Researcher: The target is an ABM domain-containing protein from Actinomycetes, and the binder is a nanobody.

Target sequence: MTFAVVSVHSPRAEHRDAVLDSMQRYSGVARSQPGLVWTGVVDDAGGRFVGIAVWENEDAARRAAPALMAEVGDDPFTTWDEHPIDSLRGLLR

Starting nanobody: QVQLVESGGGLVQAGGSLRLSCAVSGRTFSVGTMGWFRQAPGKEREFVAGIILIEDYEYVADSAKGRFTISRDNAKNSVYLQMDSLKPEDTALYYCAATSDSRVSLLTKPENYEYWGQGTQVTVSS

Co-folded model of the target and the binder:
Amino acid sequence: MTFAVVSVHSPRAEHRDAVLDSMQRYSGVARSQPGLVWTGVVDDAGGRFVGIAVWENEDAARRAAPALMAEVGDDPFTTWDEHPIDSLRGLLR
Amino acid sequence: QVQLVESGGGLVQAGGSLRLSCAVSGRTFSVGTMGWFRQAPGKEREFVAGIILIEDYEYVADSAKGRFTISRDNAKNSVYLQMDSLKPEDTALYYCAATSDSRVSLLTKPENYEYWGQGTQVTVSS
């Protein structure tokens, strides 16, 4: 069953480009990982970015985590975002 | 603001298994990273395993690799440490810790954790 990973970022105005760049680098690494179905970044008109990655199954998402975190895992989101990253992971029905 | 309560410690023979639980309450939405640390008498607190929650990124210290597994249960706001193939040198007070920061480079250092439980004792007899 396909598995979705969703992250909501609330970037501070002066850091919007840095947050988006990080999310785009994440998407680039995700596209090179086995089992990715689709990934994209939604720009909601209210100033948030929503990252979405859909995997063939949960194990594919778990196997990709080291490569994803190697790319963006030290990005300073506590400085860049006004709120903690809100996230959701689960089966896509 | 965040409260952590460990459980599951005890006495076990070498080669045995234990599962530690860390229940998280309070402002759980602000927790980005959870870690397990241990401290034996006369030694410094050392990292055992950690998880960065937004990616379920799990990392286990070399001394525990292959024997310990970290996991989480979102429905219960809990993080677990499954400890298998236990050795007498695993005897220590085990602490659960949490921080809002999700950076990988901060994962293994106790000074980077904002919240700590009171600890649960694990004793492994030979």
């Amino acid at each position: 069953m396909t598995f979705a990973v969703v992250s909501v970022h609330s970037p501070r105005a002066e850091h919007r480009d840095a947050v988006l760049d990080s999310m785009q680098r994440y998407s680039g690494v995700a596209r090179s990982q086995p089992g990715l179905v689709w990934t994209g970044v939604v720009d909601d008109a209210g100033g948030r970015f929503v990252g979405i990655a859909v995997w063939e199954n949960e194990d594919a998402a778990r196997r990709a985590a080291p490569a994803l975190m190697a790319e963006v895992g030290d990005d300073p989101f506590t400085t860049w975002d006004e709120h903690p990253i809100d996230s959701l992971r689960g089966l896509l029905r | 603001q965040v409260q952590l309560v460990e459980s599951g410690g005890g006495l076990v023979q070498a080669g045995g298994s234990l599962r530690l639980s860390c229940a998280v309450s309070g402002r759980t939405f602000s927790v980005g990273t959870m870690g397990w640390f241990r401290q034996a008498p006369g030694k410094e607190r050392e990292f055992v395993a950690g998880i960065i929650l937004i990616e379920d990124y799990e990392y286990v210290a070399d001394s525990a690799k292959g024997r310990f597994t970290i996991s989480r249960d979102n429905a219960k706001n809990s993080v677990y440490l499954q400890m298998d193939s236990l050795k007498p040198e695993d005897t220590a007070l085990y602490y659960c810790a949490a921080t809002s920061d999700s950076r990988v480079s901060l994962l293994t250092k106790p000074e980077n954790y904002e919240y700590w439980g009171q600890g649960t004792q694990v004793t492994v007899s030979s």

Where do they meet?

Modeller: The site spans target helix residues Y26 and M69, a loop around G73 and D74, and strand residues S87 and R89. The binder's CDR2 reaches the helices and strand, while CDR3 lies along the loop. Numbering is sequential along each chain, not an antibody scheme. Every structure and binding outcome here is computed, and none is measured.

Researcher: The first round puts Y57H into the binder. Will the target be bound less tightly?

Modeller: Yes, less tightly, the prediction says. In CDR2, Y57 rests against target P66 and M69. The smaller histidine touches A65 and P66 but loses M69, and the salt bridge from binder D56 to target R89 also goes. Either loss may contribute. The starting design remains the current lead.

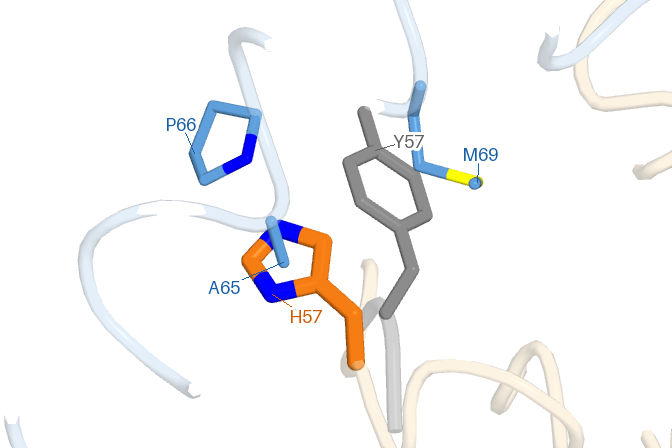
Y57H beside target A65, P66 and M69, with the old side chain gray, the new one orange and target residues blue. In every panel, a dashed line is a polar contact in that particular model; only those that persist from model to model count as bonds in the text.

Researcher: Estimate whether D56G improves, impairs or maintains binding.

Modeller: It likely impairs it. D56 pairs with target R89, although it also sits near the like charge of target E58. Glycine only grazes R89, and a new backbone hydrogen bond between binder E55 and that arginine apparently cannot make up for the missing side chain.

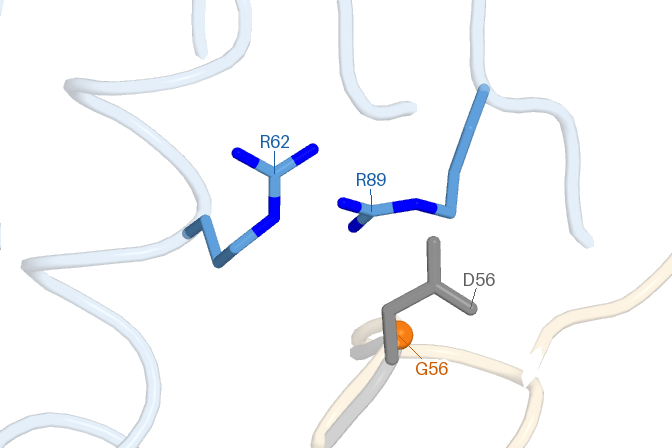
D56G with target R62 and R89.

Researcher: Would V104D with S105I make a stronger or a weaker candidate?

Modeller: Far weaker, the prediction suggests. In CDR3, V104 lies against target M69 and G73 and makes backbone hydrogen bonds with G73 and D74, while S105 also bonds to D74. The variant cannot be placed reliably. An acid beside target D74 and D75 could be repelled, but the serine hydroxyl disappears too, so the cause is unresolved.

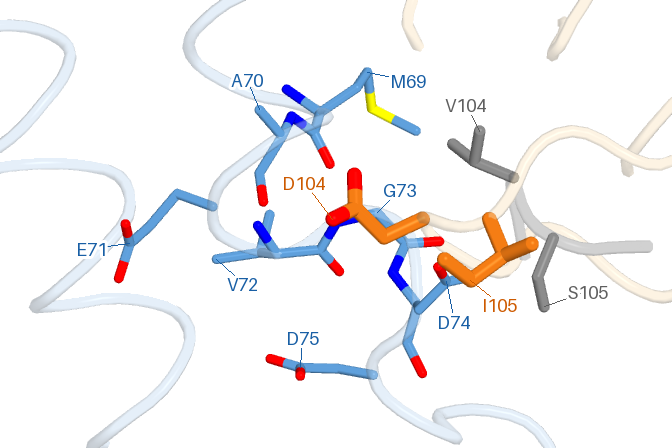
V104D and S105I, laid onto the earlier design's pose, near target M69, G73, D74 and D75.

Researcher: Label S102L with S105H as a gain, a loss or neutral.

Modeller: A predicted loss. Binder S102 only brushes target M69 and G73, whereas leucine reaches I85. H105 keeps the serine's hydrogen bonding to target D74 and also leans on it. Binder D101 stops packing against target T78, but these contacts do not clearly explain the decline.

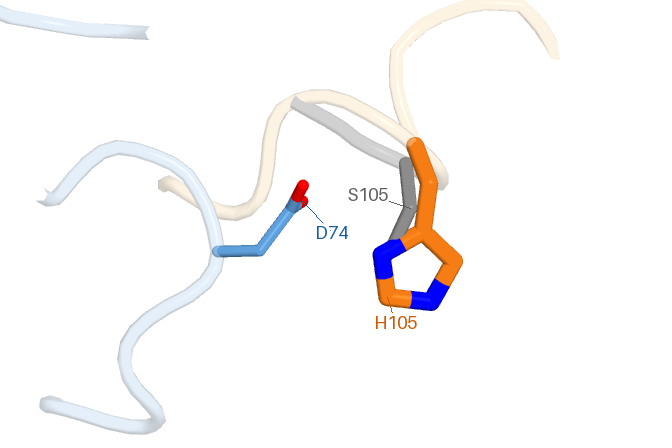
S105H beside target D74.

Researcher: Does D56W with Y57L reduce the binder's hold?

Modeller: Yes, the modelled hold is reduced. W56 trades the salt bridge with target R89 for packing against R62 and R89. L57 keeps the tyrosine's partners, P66 and M69, and adds A65, while binder I54 loses target S87. Neither substitution can be blamed separately.

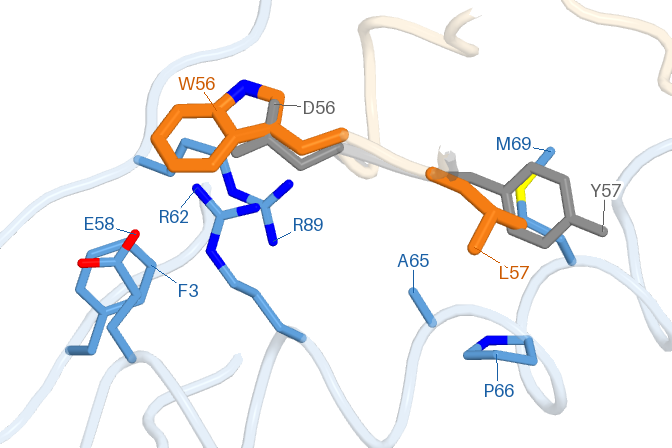
D56W and Y57L among target R62, A65, P66, M69 and R89.

Researcher: Will the target be bound less tightly after Y57R?

Modeller: Yes, far less tightly by prediction, and no dependable binding arrangement emerges. The tyrosine covers a nonpolar patch formed by target P66 and M69, which plausibly suits its large ring much better than a flexible, charged arginine.

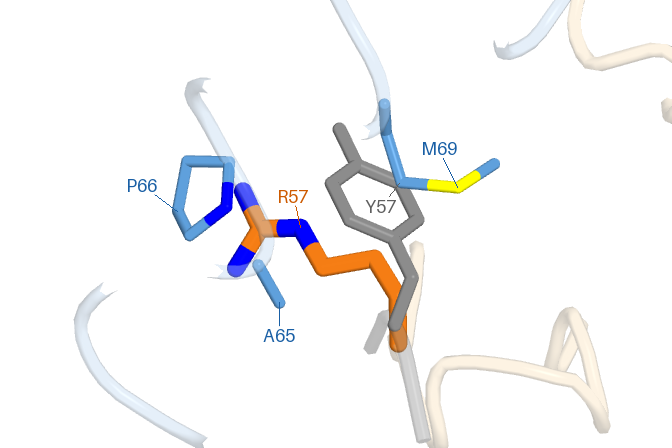
Y57R near target A65, P66 and M69.

Researcher: Is I54L with S105A expected to improve, impair or maintain binding?

Modeller: It likely impairs it greatly. In CDR2, I54 sits against target I85 and S87; the leucine instead has a backbone hydrogen bond to R89, and the binder shifts. A105 keeps the backbone bond to target D74 but lacks the hydroxyl for the side-chain bond. Either change could matter. The starting design is still the current lead.

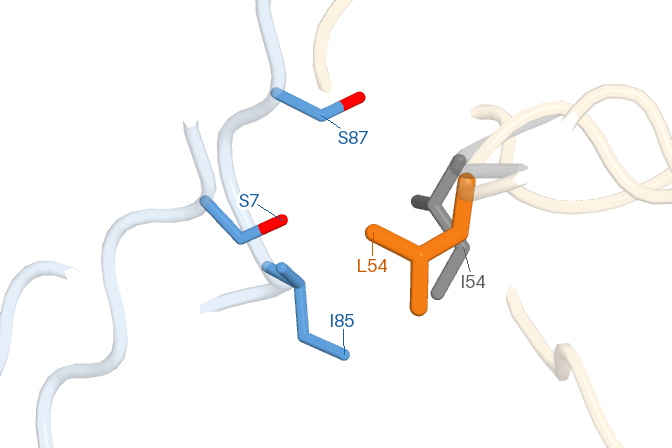
I54L with target S7, I85 and S87.

Researcher: Would I54E alone be a stronger or a weaker candidate?

Modeller: Stronger, as modelled, and it becomes the current lead. E54 takes up a backbone hydrogen bond to target R89, where isoleucine lies against I85 and S87. Binder I52 loses target M69, and binder D56 switches its salt bridge from R89 to R62. Leucine makes that backbone bond too, so the contacts leave this gain largely unexplained.

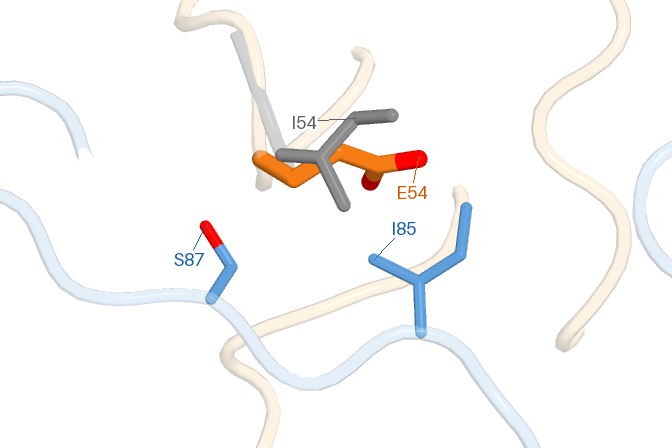
I54E with target I85 and S87.

Researcher: Label V104Y on this lead as a gain, a loss or neutral.

Modeller: A large predicted loss. Valine fits against target M69 and G73 while its backbone bonds to the loop, but the tyrosine variant has no trustworthy placement. The bigger ring may be hard to accommodate as this particular lead sits on the target.

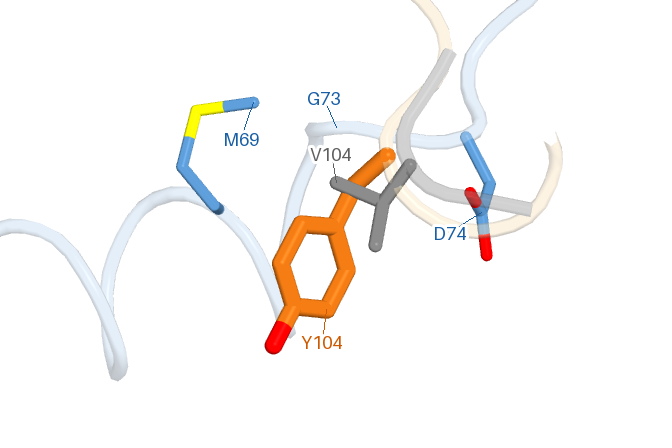
V104Y near target M69, G73 and D74.

Researcher: Does E55W with D56W loosen the hold?

Modeller: No, the predicted hold becomes firmer, and both join E54 in the current lead. E55 hydrogen bonds to target Y26 and touches Y26 and M69. W55 gives up the bond but spreads over Y26, M69, V72, F77 and I85, a hydrophobic surface that should suit a broad ring. W56 replaces the salt bridge to target R62 with a hydrogen bond to S87 and packing against R89, and removes an acid from beside E58. The credit belongs to the pair.

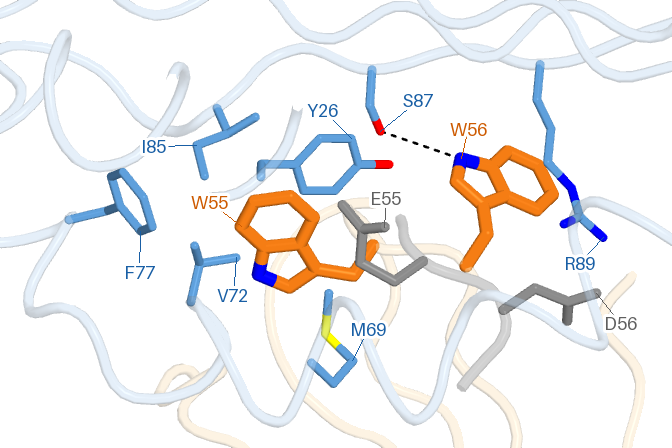
E55W and D56W among target Y26, M69, V72, F77, I85, S87 and R89.

Researcher: Will the target be bound less tightly after L53D together with V104Y?

Modeller: No, more tightly in the prediction, so both enter the current lead. In CDR2, L53 hardly reaches target S87, whereas D53 forms a salt bridge and a backbone hydrogen bond with R89. Y104 keeps the valine's packing and extends it to target D74, retaining the backbone bond to D74 but losing the one to G73. The binder repositions, and W55 gains target L68. Since V104Y alone fares badly in the earlier lead, I infer that D53, the tryptophans or both help accommodate it.

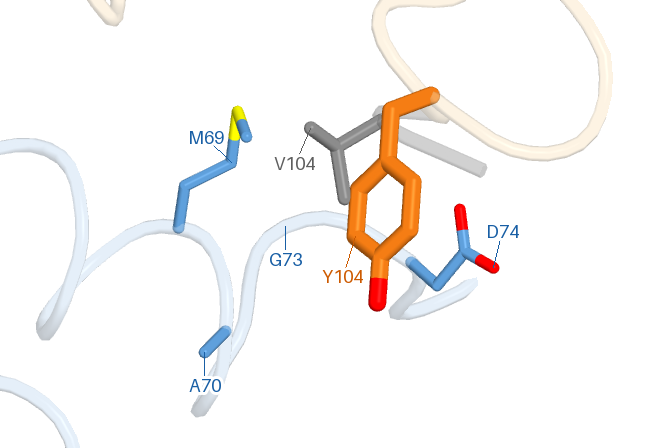
V104Y with target M69, A70, G73 and D74.

Researcher: Estimate the effect on binding of W55E with W56D, which restores the starting residues there.

Modeller: It likely impairs binding severely. In the current lead, W55 covers target Y26, L68, M69, V72 and G73, and W56 nestles among F3, A61, R62, A65 and R89. With the acids back, no convincing complex forms, suggesting that this design depends on that broad packing.

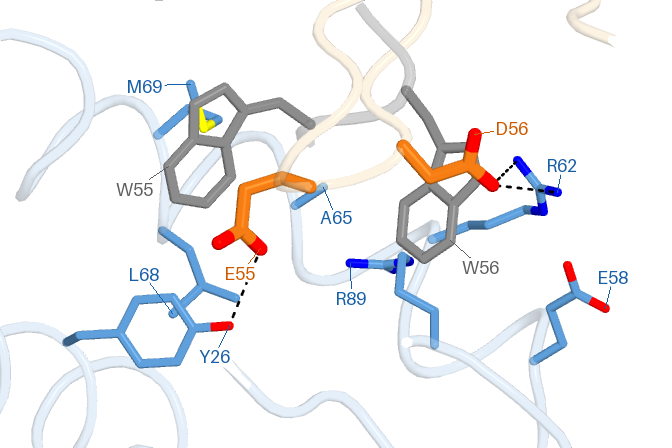
W55E and W56D near target Y26, E58, R62, L68, M69 and R89.

Researcher: Would S102Q with Y104I be stronger or weaker?

Modeller: Neither; it is predicted to be about equivalent, and the current lead stays. Q102, like serine, just skims target G73. I104 retains contact with target M69 and G73 and the backbone bond to D74, so the tyrosine's extra packing against D74 looks dispensable.

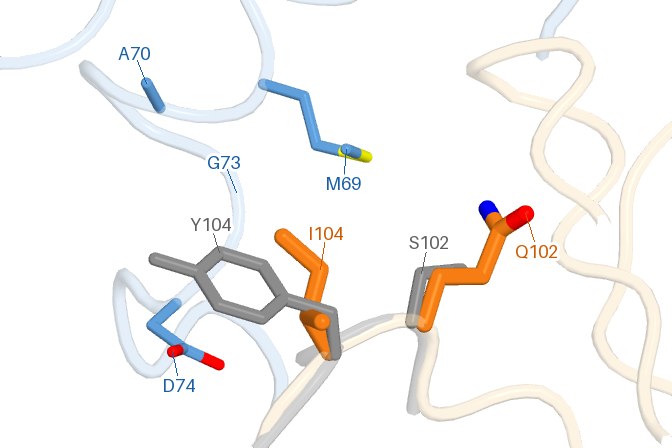
Y104I and S102Q with target M69, A70, G73 and D74.

Researcher: Is S30L with W56Q a gain, a loss or neutral?

Modeller: A large loss, as modelled. In CDR1, S30 touches target P84, while leucine finds no lasting partner. Q56 keeps only R89 of the tryptophan's contacts. Binder D53 also loses its salt bridge, and W55 loses target L68 and G73. Removing the ring may unsettle its CDR2 neighbours, though S30L could contribute.

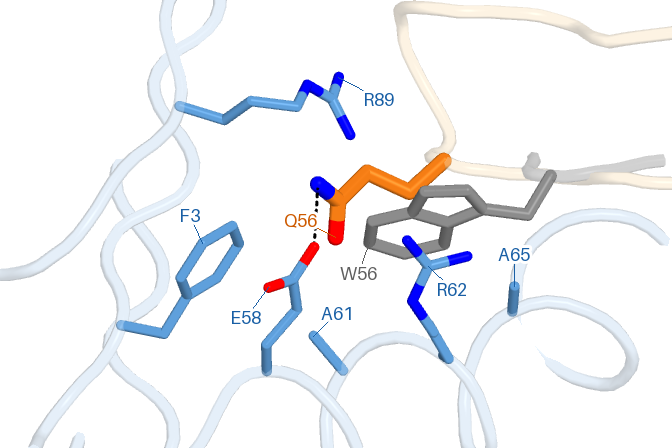
W56Q among target F3, A61, R62, A65 and R89.

Researcher: Does E54D with S102P reduce the hold on the target?

Modeller: Yes, the expected hold is sharply reduced. D54 touches target I85 and makes a backbone bond to S87, where E54 bonds to R89. Position 102 goes from grazing target G73 to resting on T78, and binder D101 loses its hydrogen bond to T78. Proline may constrain CDR3 unfavorably, but this round cannot separate that from shortening the acid.

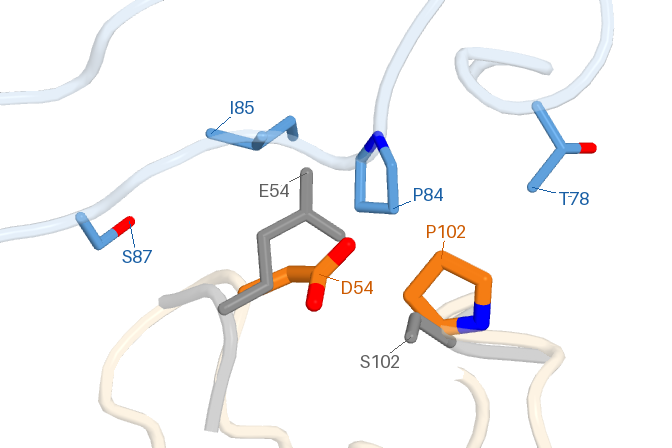
E54D and S102P with target T78, P84, I85 and S87, the old binder laid onto the new pose.

Researcher: Will the target be bound less tightly after S102N?

Modeller: No, about equally tightly by prediction. Serine and asparagine are both small and polar, and both scarcely meet target G73, so little changes at the interface. The current lead keeps its serine.

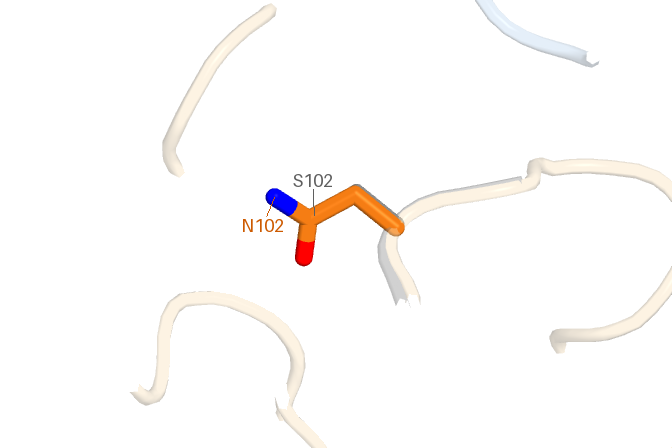
S102N, with no target residue close enough to be drawn.

Researcher: Estimate whether W55F with Y57P improves, impairs or maintains binding.

Modeller: It likely impairs it greatly. In the current lead, W55 spans target Y26, L68, M69, V72 and G73, and Y57 leans on M69, but the variant has no reliable position on the target. Phenylalanine may cover too little of that surface, and proline both removes a ring and could distort the CDR2 backbone. Either or both may be responsible.

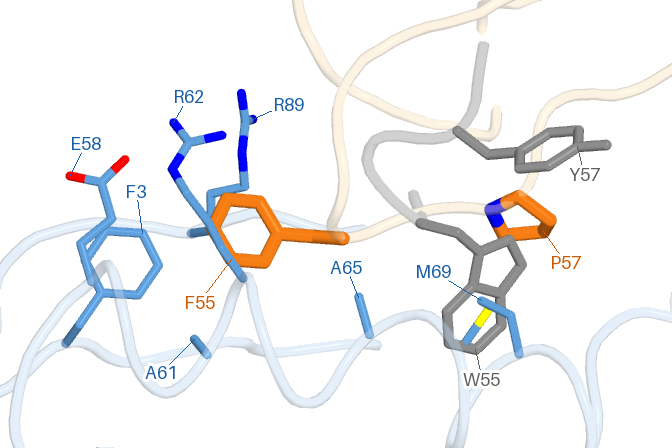
W55F and Y57P near target F3, R62, A65, M69 and R89.

Researcher: Would E54I with S102N make a stronger or a weaker candidate?

Modeller: Stronger, the prediction suggests, and both are kept. I54 has the same backbone hydrogen bond to target R89 as the glutamate, and N102 still only brushes G73, so the contacts do not explain the gain. Because S102N alone is neutral, E54I is the likely source. This reverses an earlier favorable substitution, suggesting that the preference at 54 depends on its neighbours; an acid may be less useful once D53 sits next door.

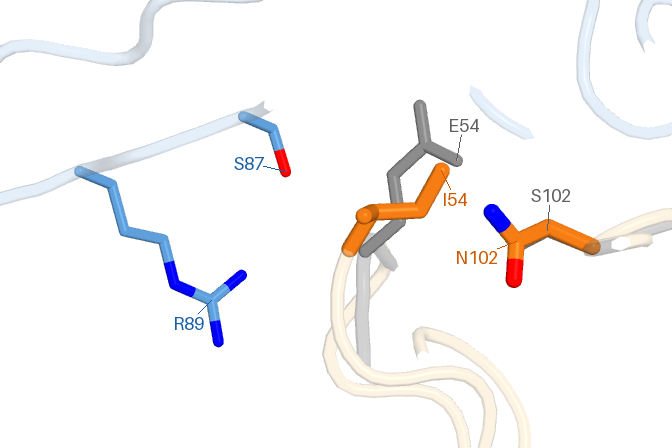
E54I and S102N with target S87 and R89.

Researcher: Which design is the best overall?

Modeller: The one from that last round, which is predicted to bind far better than the start and has a confidently modelled interface. It carries L53D, E55W, D56W, S102N and V104Y, with position 54 back at isoleucine.

Final nanobody: QVQLVESGGGLVQAGGSLRLSCAVSGRTFSVGTMGWFRQAPGKEREFVAGIIDIWWYEYVADSAKGRFTISRDNAKNSVYLQMDSLKPEDTALYYCAATSDNRYSLLTKPENYEYWGQGTQVTVSS

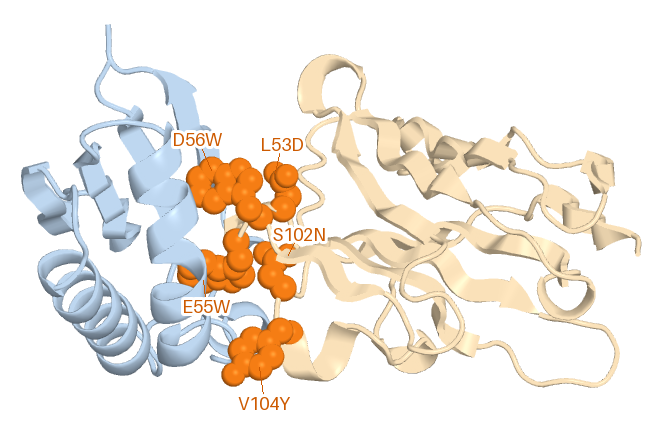
The whole final complex, with the target pale blue, the binder pale orange and the side chains that differ from the start as orange spheres.

Researcher: So what does this target want from a binder?

Modeller: The predictions favor large aromatic rings at binder positions 55 and 56, one on the hydrophobic surface around target Y26 and M69, the other among F3, R62, A65 and R89. Beside them, they favor an acid at 53 facing target R89, isoleucine at 54 in that setting, and tyrosine at 57 against target M69. In CDR3, the favored designs keep D101 and S105 hydrogen bonded to target T78 and D74, with R103 lying along the target's loop. Position 104 accepts tyrosine or isoleucine once CDR2 is remodelled, and 102 tolerates serine, asparagine or glutamine.

They argue against histidine or arginine at 57, glycine at 56, and trading the tryptophans for smaller or polar residues. An acid at 104, proline at 57 or 102, and replacements for S105 also appear only in designs predicted to be weaker, though always alongside another substitution, so those cautions are less certain.